Design review of an antibody Fv against dTDP-glucose synthase

Target, dTDP-glucose synthase from Cyanophyceae: MRGEIDANSQVIGRVQIGQGSKIINSTIRGPVIIGENCHIENCFIGPYSSVANGVKLIDADIEHSVILKDATIIGIHQRIVDSVIGRRAKLEIAPQRPKALRFMIGDDSHVELV

Starting Fv: VH: DVQLQESGPSLVKPSQTLSLTCSVTGDSISRISQSWIRKFPGNRLEYMGYVNNNGSPYYNPSLKSRISITRDTSKNQYYLDLNSVTTEDTATYYCANWLAMYWGQGTLVTVSA VL: DIVLTQSPATLSVTPGNSVSLSCRASQSIDIDLHWYQQKSHESPRLLIKFAYVRESGIPSRFSGSGSGTDFTLSINSVETEDFGMYFCQQRKTNLLTFGGGTKLEIK

Modelled complex:
Amino acid sequence: MRGEIDANSQVIGRVQIGQGSKIINSTIRGPVIIGENCHIENCFIGPYSSVANGVKLIDADIEHSVILKDATIIGIHQRIVDSVIGRRAKLEIAPQRPKALRFMIGDDSHVELV
Amino acid sequence: DVQLQESGPSLVKPSQTLSLTCSVTGDSISRISQSWIRKFPGNRLEYMGYVNNNGSPYYNPSLKSRISITRDTSKNQYYLDLNSVTTEDTATYYCANWLAMYWGQGTLVTVSA
Amino acid sequence: DIVLTQSPATLSVTPGNSVSLSCRASQSIDIDLHWYQQKSHESPRLLIKFAYVRESGIPSRFSGSGSGTDFTLSINSVETEDFGMYFCQQRKTNLLTFGGGTKLEIK
């Protein structure tokens, strides 16, 4: 484990954390791999998740998912499971109106909403 | 809670070395990275550099020839040394975590003959 | 170096009115723009991180917006405790840089 983990965070089980990654007020329940230079704050990361380099996760709850390089997930209040989030993808809760979904997704995407 | 406290002299003569200490409580500096930031008269802020949790420093290029940031993990302290000071180095010096999310109280250092 | 330009330098407002403070980056920093408040005789306090995420304990009258190069801090219904200096800061590179500040003062 080469990342920084603050005193408010818990790391349980088999977890790898790359150089320069910062874990702030978060719970990580392994097996989990976190790459280099990630920012993870106020998150739960559950088993069988992979977080690639440069990912920002803020106010997010994930498990059984692959988050690819430089993706950003902020404020998604529902649990993200069994998902692949592509490189540089941005998933965020819009803090403003309108209260409607906005998607910029391409061919062969599959989205399930509850 | 993490707390940071700067200590050192408030007056330094030109051409001397400015030396400050940051004492950290509430977390270990072997776990978290720490930085020095200064505020000039007129409210301009300058990030001076950091020492990461493995002891490797990064310095602002404008200061690289004069600055040293070191640490003593057994005392949970890190240090700033700034060589060859001039009156232009008069500022309030803060220690802060690497991301500047939390800051010490600051200490005013005046460089004057 | 990434230069952050804040405007206006000084903003006078009557309590109860709303204001917006501007920060412009010399190159794209995506959402790695953060806002601080510094009152007299105090250390800077983080208000907004990653352009729009409010730090815990910060009143909801503070909000942030923007991405890339143009960023805004908004304060709805300014209160007397809000007067002081406001700084933006970028964390895109290892050399963190700050804007020159906006002084918010009573009109």

The structures and binding effects described here are predicted by computation, and none has been measured. Numbering runs sequentially along each chain, and residues without a heavy-chain or light-chain label are the target's.

The site spans a set of strands and an N-terminal loop. At the loop, heavy-chain R31 lies against I5, while heavy-chain S33 and N53 meet E4. On the strands, heavy-chain W98 rests on K22, light-chain F50 covers H39, K56 and I58, and light-chain Y52 reaches I74 and E92. Light-chain D30, D32 and K49 form salt bridges with K90, K56 and E41 respectively. Each mutant is built on and compared with the incumbent, the best design so far.

1. Light-chain F50L is predicted to bind far worse than the starting design. The CDR-L2 phenylalanine lies across H39, K56 and I58, and with leucine the Fv cannot be placed reliably. A smaller, branched side chain probably covers this patch less well than a flat ring.

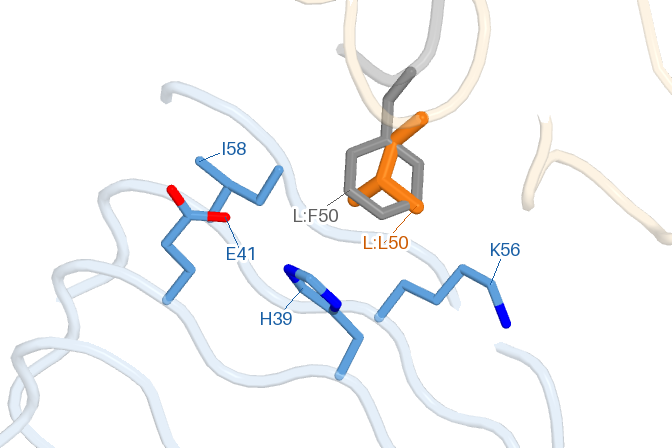
Light-chain F50L beside H39, K56 and I58, with the old side chain gray, the new one orange and target residues blue. Here and below, any dashes link polar atoms that lie close in one sampled model; the text counts only contacts that most of the models share.

2. Heavy-chain S33A with light-chain F50Y ranks far worse, and its binding geometry is uncertain. Heavy-chain S33 in CDR-H1 hydrogen-bonds to E4 through backbone and side chain, and alanine lacks the hydroxyl. Tyrosine adds a hydroxyl to the ring that covers H39, K56 and I58. Either change could be responsible.

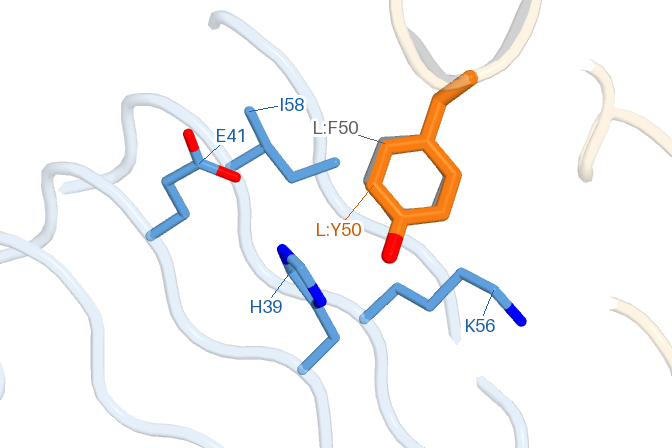
Light-chain F50Y laid onto the earlier pose, near H39, K56 and I58.

3. Heavy-chain N53V comes out behind in the prediction. The CDR-H2 asparagine sits against E4, whereas the valine mutant has no dependable pose. A polar amide may suit this acidic neighbour better than a hydrocarbon does.

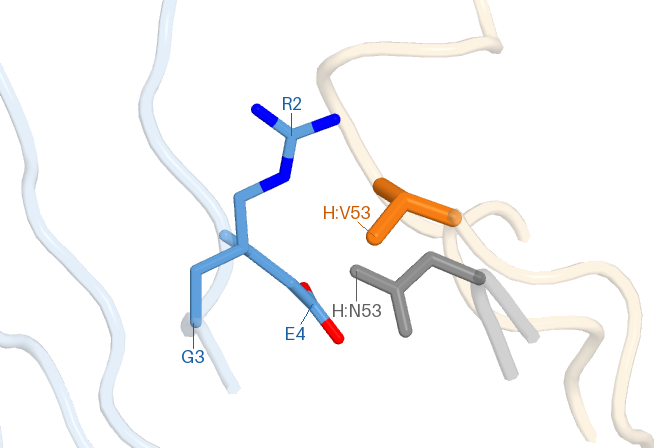
Heavy-chain N53V with target R2, G3 and E4.

4. With heavy-chain R31S/S33I, the Fv is far less likely to bind, by the model. The substitutions remove the long side chain lying on I5 and the hydroxyl bonded to E4. No reliable complex emerges, so a loosened hold on the loop is only an inference.

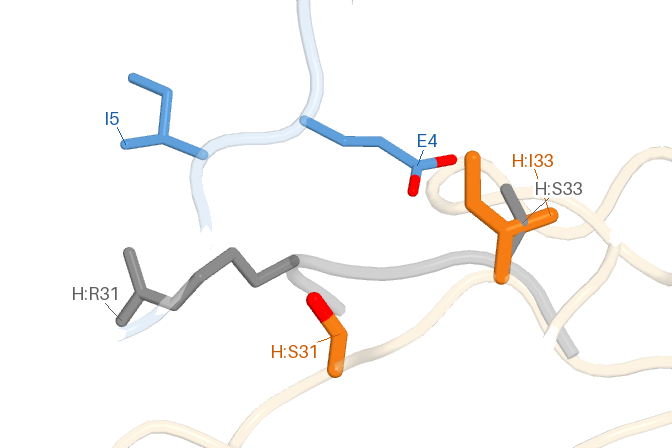
Heavy-chain R31S/S33I laid onto the earlier pose, beside E4 and I5.

5. Light-chain Y52L is expected to reduce affinity greatly. This CDR-L2 tyrosine rests on I74 and hydrogen-bonds to E92. Leucine offers neither ring nor hydroxyl, which may be why the mutant finds no convincing placement.

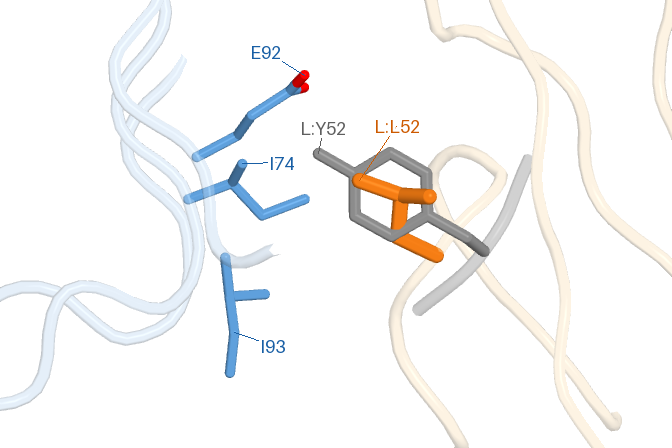
Light-chain Y52L with target I74, E92 and I93.

6. Heavy-chain N53Y ranks far worse. The asparagine's contact with E4 gives way to an unresolved binding mode. Tyrosine can hydrogen-bond but is much larger, so the position probably needs compactness as well as polarity.

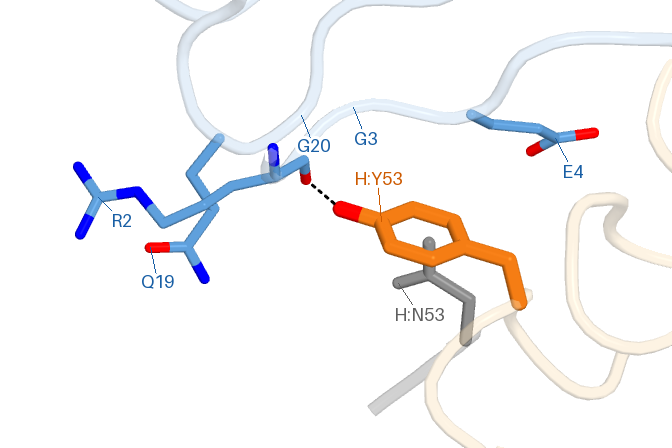
Heavy-chain N53Y near target R2, G3, E4 and Q19.

7. Heavy-chain W98D is predicted to bind better and becomes the incumbent. The CDR-H3 tryptophan leans on K22, which the aspartate only grazes. Meanwhile heavy-chain N53 gains a hydrogen bond to the G3 backbone, and heavy-chain L99 reaches I24. Removing bulk may let these residues settle, and a negative charge plausibly suits the nearby lysine.

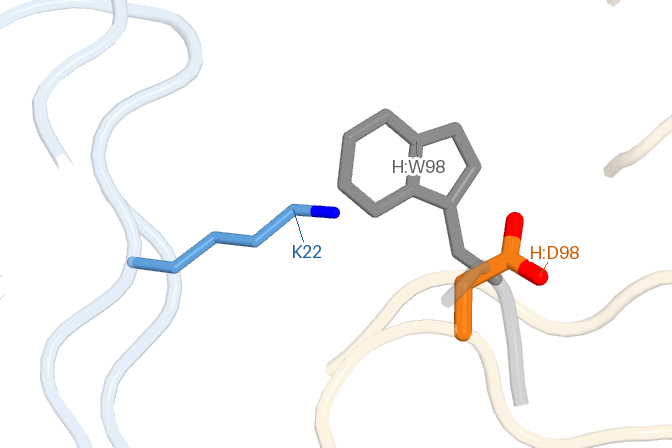
Heavy-chain W98D beside target K22.

8. Heavy-chain I32R/L99Y falls far behind the new incumbent in the prediction. The isoleucine only brushes E4, while the leucine nestles against D6, K22 and I24. The mutant's pose is too uncertain to show what either larger, more polar replacement does.

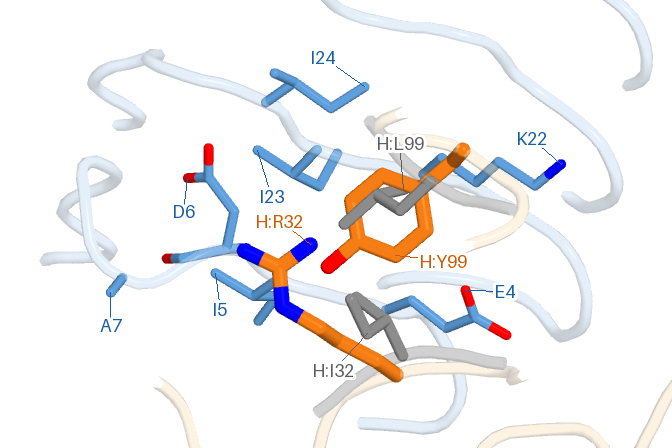
Heavy-chain I32R/L99Y among target E4, D6, K22 and I24.

9. Heavy-chain I32V/D98E ranks about level, so the incumbent stays. Valine skims E4 as isoleucine does, and glutamate loses the marginal contact with K22. Heavy-chain R31 picks up A7 and heavy-chain L99 picks up E4, without net benefit. Direct contact from heavy-chain position 98 appears dispensable.

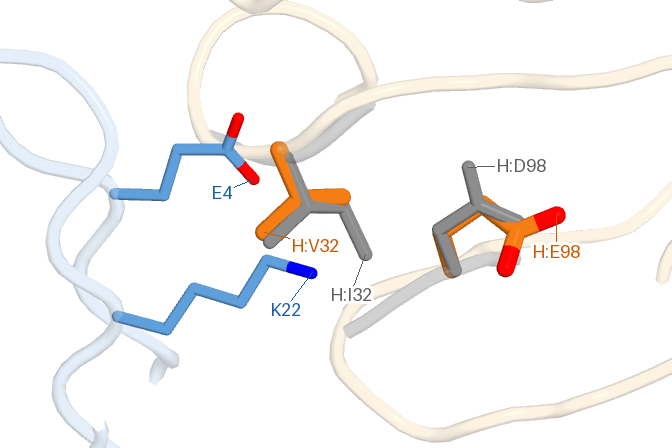
Heavy-chain I32V/D98E with target E4 and K22.

10. Heavy-chain N54D/L99Y is expected to reduce affinity. The aspartate gives up the asparagine's faint contact with Q19. Tyrosine keeps K22 but meets H39 in place of the leucine's D6 and I24. Leaving that patch may be the cost, though neither substitution is tested alone.

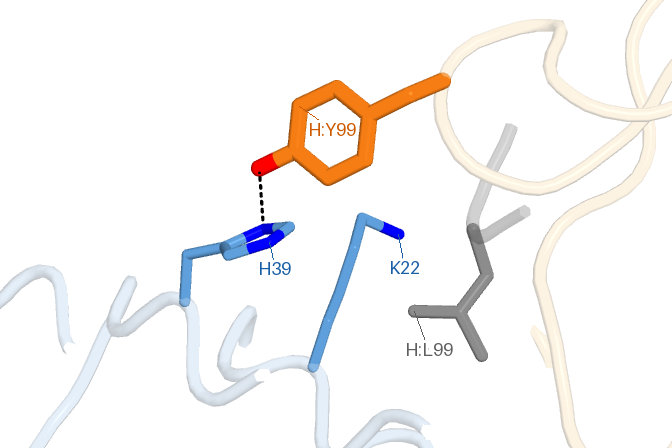
Heavy-chain L99Y near K22 and H39, with the old binder laid onto the new pose.

11. Heavy-chain I32Y/N54E/L99F with light-chain K92L comes out ahead in the prediction, and all four substitutions carry forward. Tyrosine lies against D6, replacing a glancing contact with E4. Glutamate trades a brush with Q19 for a salt bridge to R2. Phenylalanine keeps D6, K22 and I24 and adds E4, I5 and I23, spanning loop and strand. Light-chain position 92 has no lasting contact before or after. Broader packing and the new charge pair are plausible causes, but the credit cannot be divided.

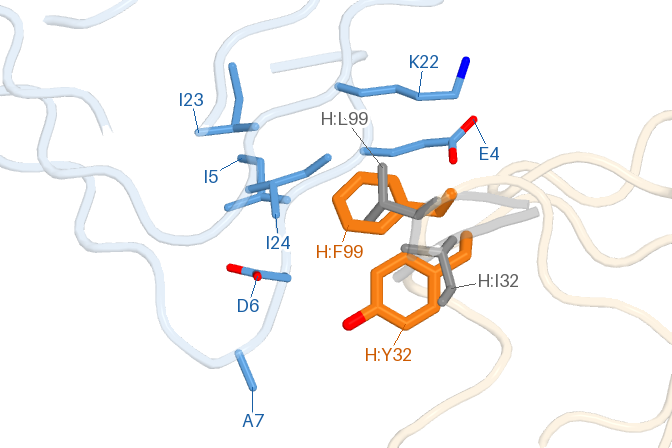
Heavy-chain I32Y/L99F among target E4, I5, D6, K22, I23 and I24.

12. Heavy-chain Q34W with light-chain L95P ranks better and takes over as the incumbent. Neither position, in CDR-H1 and CDR-L3 respectively, touches the target consistently in either design, so contacts do not explain the gain. An effect on loop shape or packing within the Fv is possible.

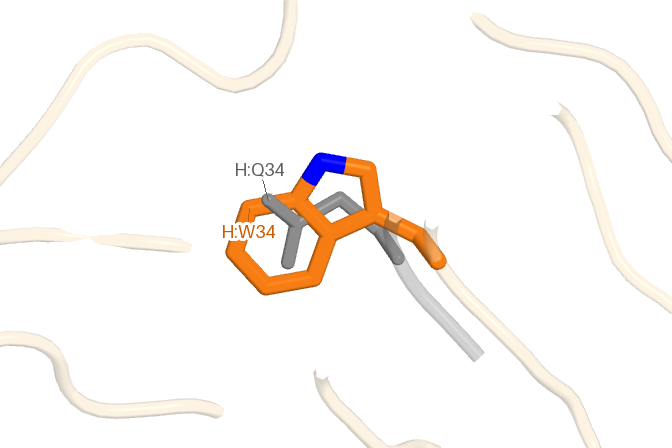
Heavy-chain Q34W, with no target residue close enough to be drawn.

13. By the model, heavy-chain N53L is less likely to bind. Leucine still lies against E4 but cannot make the asparagine's hydrogen bond to the G3 backbone, and new packing of heavy-chain R31 on I5 does not compensate. Together with the valine and tyrosine mutants, this suggests a preference for the small amide.

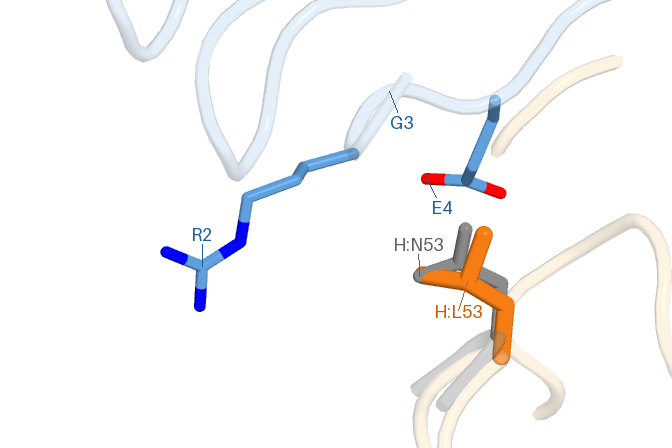
Heavy-chain N53L beside target R2, G3 and E4.

14. Heavy-chain Y32I/E54G/F99Q with light-chain D30S is predicted to bind worse. Isoleucine contacts E4 instead of D6, glycine loses the salt bridge to R2, and serine loses the one to K90. Glutamine retains only I24 from the phenylalanine's broad footprint. Elsewhere, heavy-chain R31 swaps its hydrogen bond to the I5 backbone for packing on I5 and D6. A new backbone hydrogen bond from heavy-chain N53 to E4, and the separation of light-chain R91 from the like-charged K22, apparently cannot offset these losses.

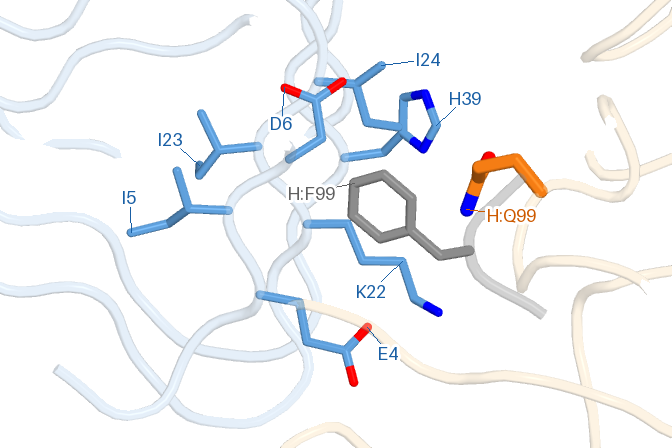
Heavy-chain F99Q among target E4, D6, K22, I23 and I24.

15. For heavy-chain Y32P with light-chain K49E, the expected drop in affinity is large. Proline leaves D6 and scarcely reaches E4. The light-chain framework substitution turns a salt bridge with E41 into a meeting of negative charges, and light-chain I31 and D32 both lose hold of K56. Repulsion is a likely contributor, though proline may also distort CDR-H1.

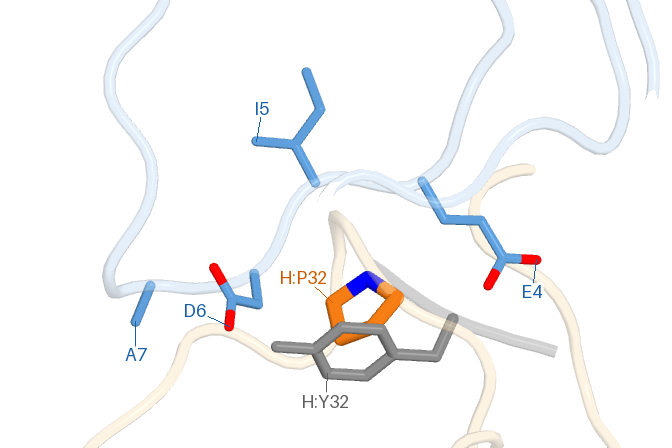
Heavy-chain Y32P beside target E4, I5, D6 and A7.

16. Heavy-chain F99W leaves predicted binding about unchanged and is not kept. Tryptophan covers E4, D6, K22 and I24, dropping I23 but adding a hydrogen bond to E4, while light-chain R91 no longer sits close to K22. The site seems to have room for a larger ring, so bulk alone is unlikely to explain the earlier mutants with tyrosine here.

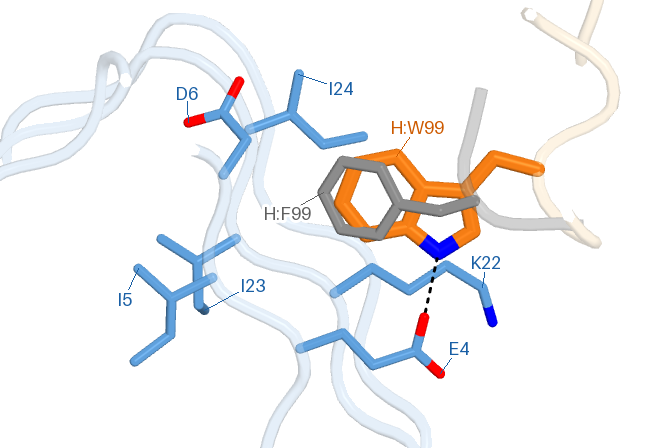
Heavy-chain F99W among target E4, D6, K22, I23 and I24.

17. Light-chain D30E/I31L ranks worse. In CDR-L1, glutamate loses the aspartate's salt bridge with K90 and only grazes K56. Leucine gives up the isoleucine's packing on K56 for faint contacts with T72, I74 and E92. Both substitutions preserve chemical character, which suggests that length and branching matter in this loop.

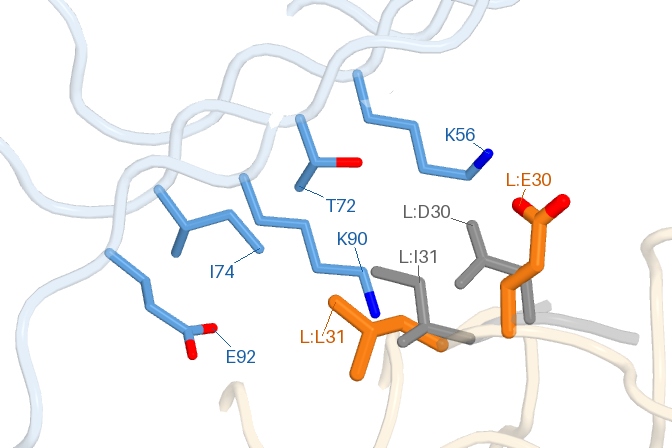
Light-chain D30E/I31L with target K56, T72, I74, K90 and E92.

The best design overall is mutant 12: VH: DVQLQESGPSLVKPSQTLSLTCSVTGDSISRYSWSWIRKFPGNRLEYMGYVNNEGSPYYNPSLKSRISITRDTSKNQYYLDLNSVTTEDTATYYCANDFAMYWGQGTLVTVSA VL: DIVLTQSPATLSVTPGNSVSLSCRASQSIDIDLHWYQQKSHESPRLLIKFAYVRESGIPSRFSGSGSGTDFTLSINSVETEDFGMYFCQQRLTNPLTFGGGTKLEIK

It carries heavy-chain I32Y/Q34W/N54E/W98D/L99F and light-chain K92L/L95P. It is predicted to bind far better than the starting Fv, and its interface is modelled with confidence.

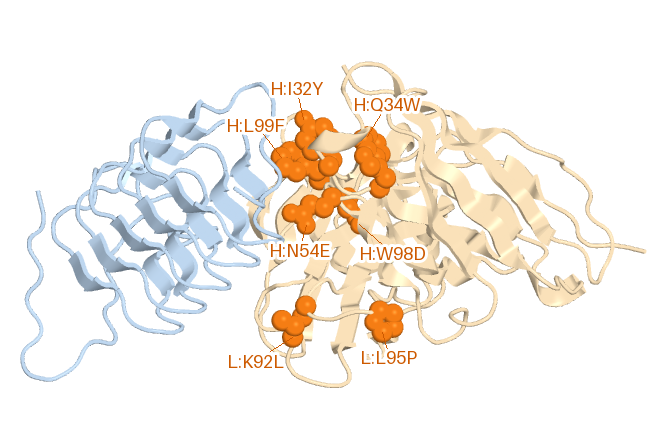
The final complex, with the target pale blue, the binder pale orange and side chains that differ from the start as orange spheres.

At the target's N-terminal loop, the predictions favor compact hydrogen-bonding residues: heavy-chain S33 for E4 and heavy-chain N53 for the G3 backbone. Around them, the favored design has heavy-chain R31 on the I5 backbone, an aromatic heavy-chain Y32 against D6 and an acidic heavy-chain E54 facing R2. Phenylalanine or tryptophan at heavy-chain 99 links the loop to K22 and I24, and an acidic residue fares better than tryptophan at heavy-chain 98. Heavy-chain W34 and light-chain P95 help as a pair without steady target contact.

On the strands, the predictions favor keeping the rings of light-chain F50 over H39, K56 and I58 and of light-chain Y52 by I74 and E92. They also favor complementary charges, with light-chain D30, D32 and K49 opposite K90, K56 and E41. The clearest changes to avoid are leucine at light-chain 50 or 52 and valine, leucine or tyrosine at heavy-chain 53. Combined mutants also caution, less directly, against removing the heavy-chain S33 hydroxyl, placing arginine or proline at heavy-chain 32, placing tyrosine or glutamine at heavy-chain 99, altering light-chain D30, and setting an acid opposite E41.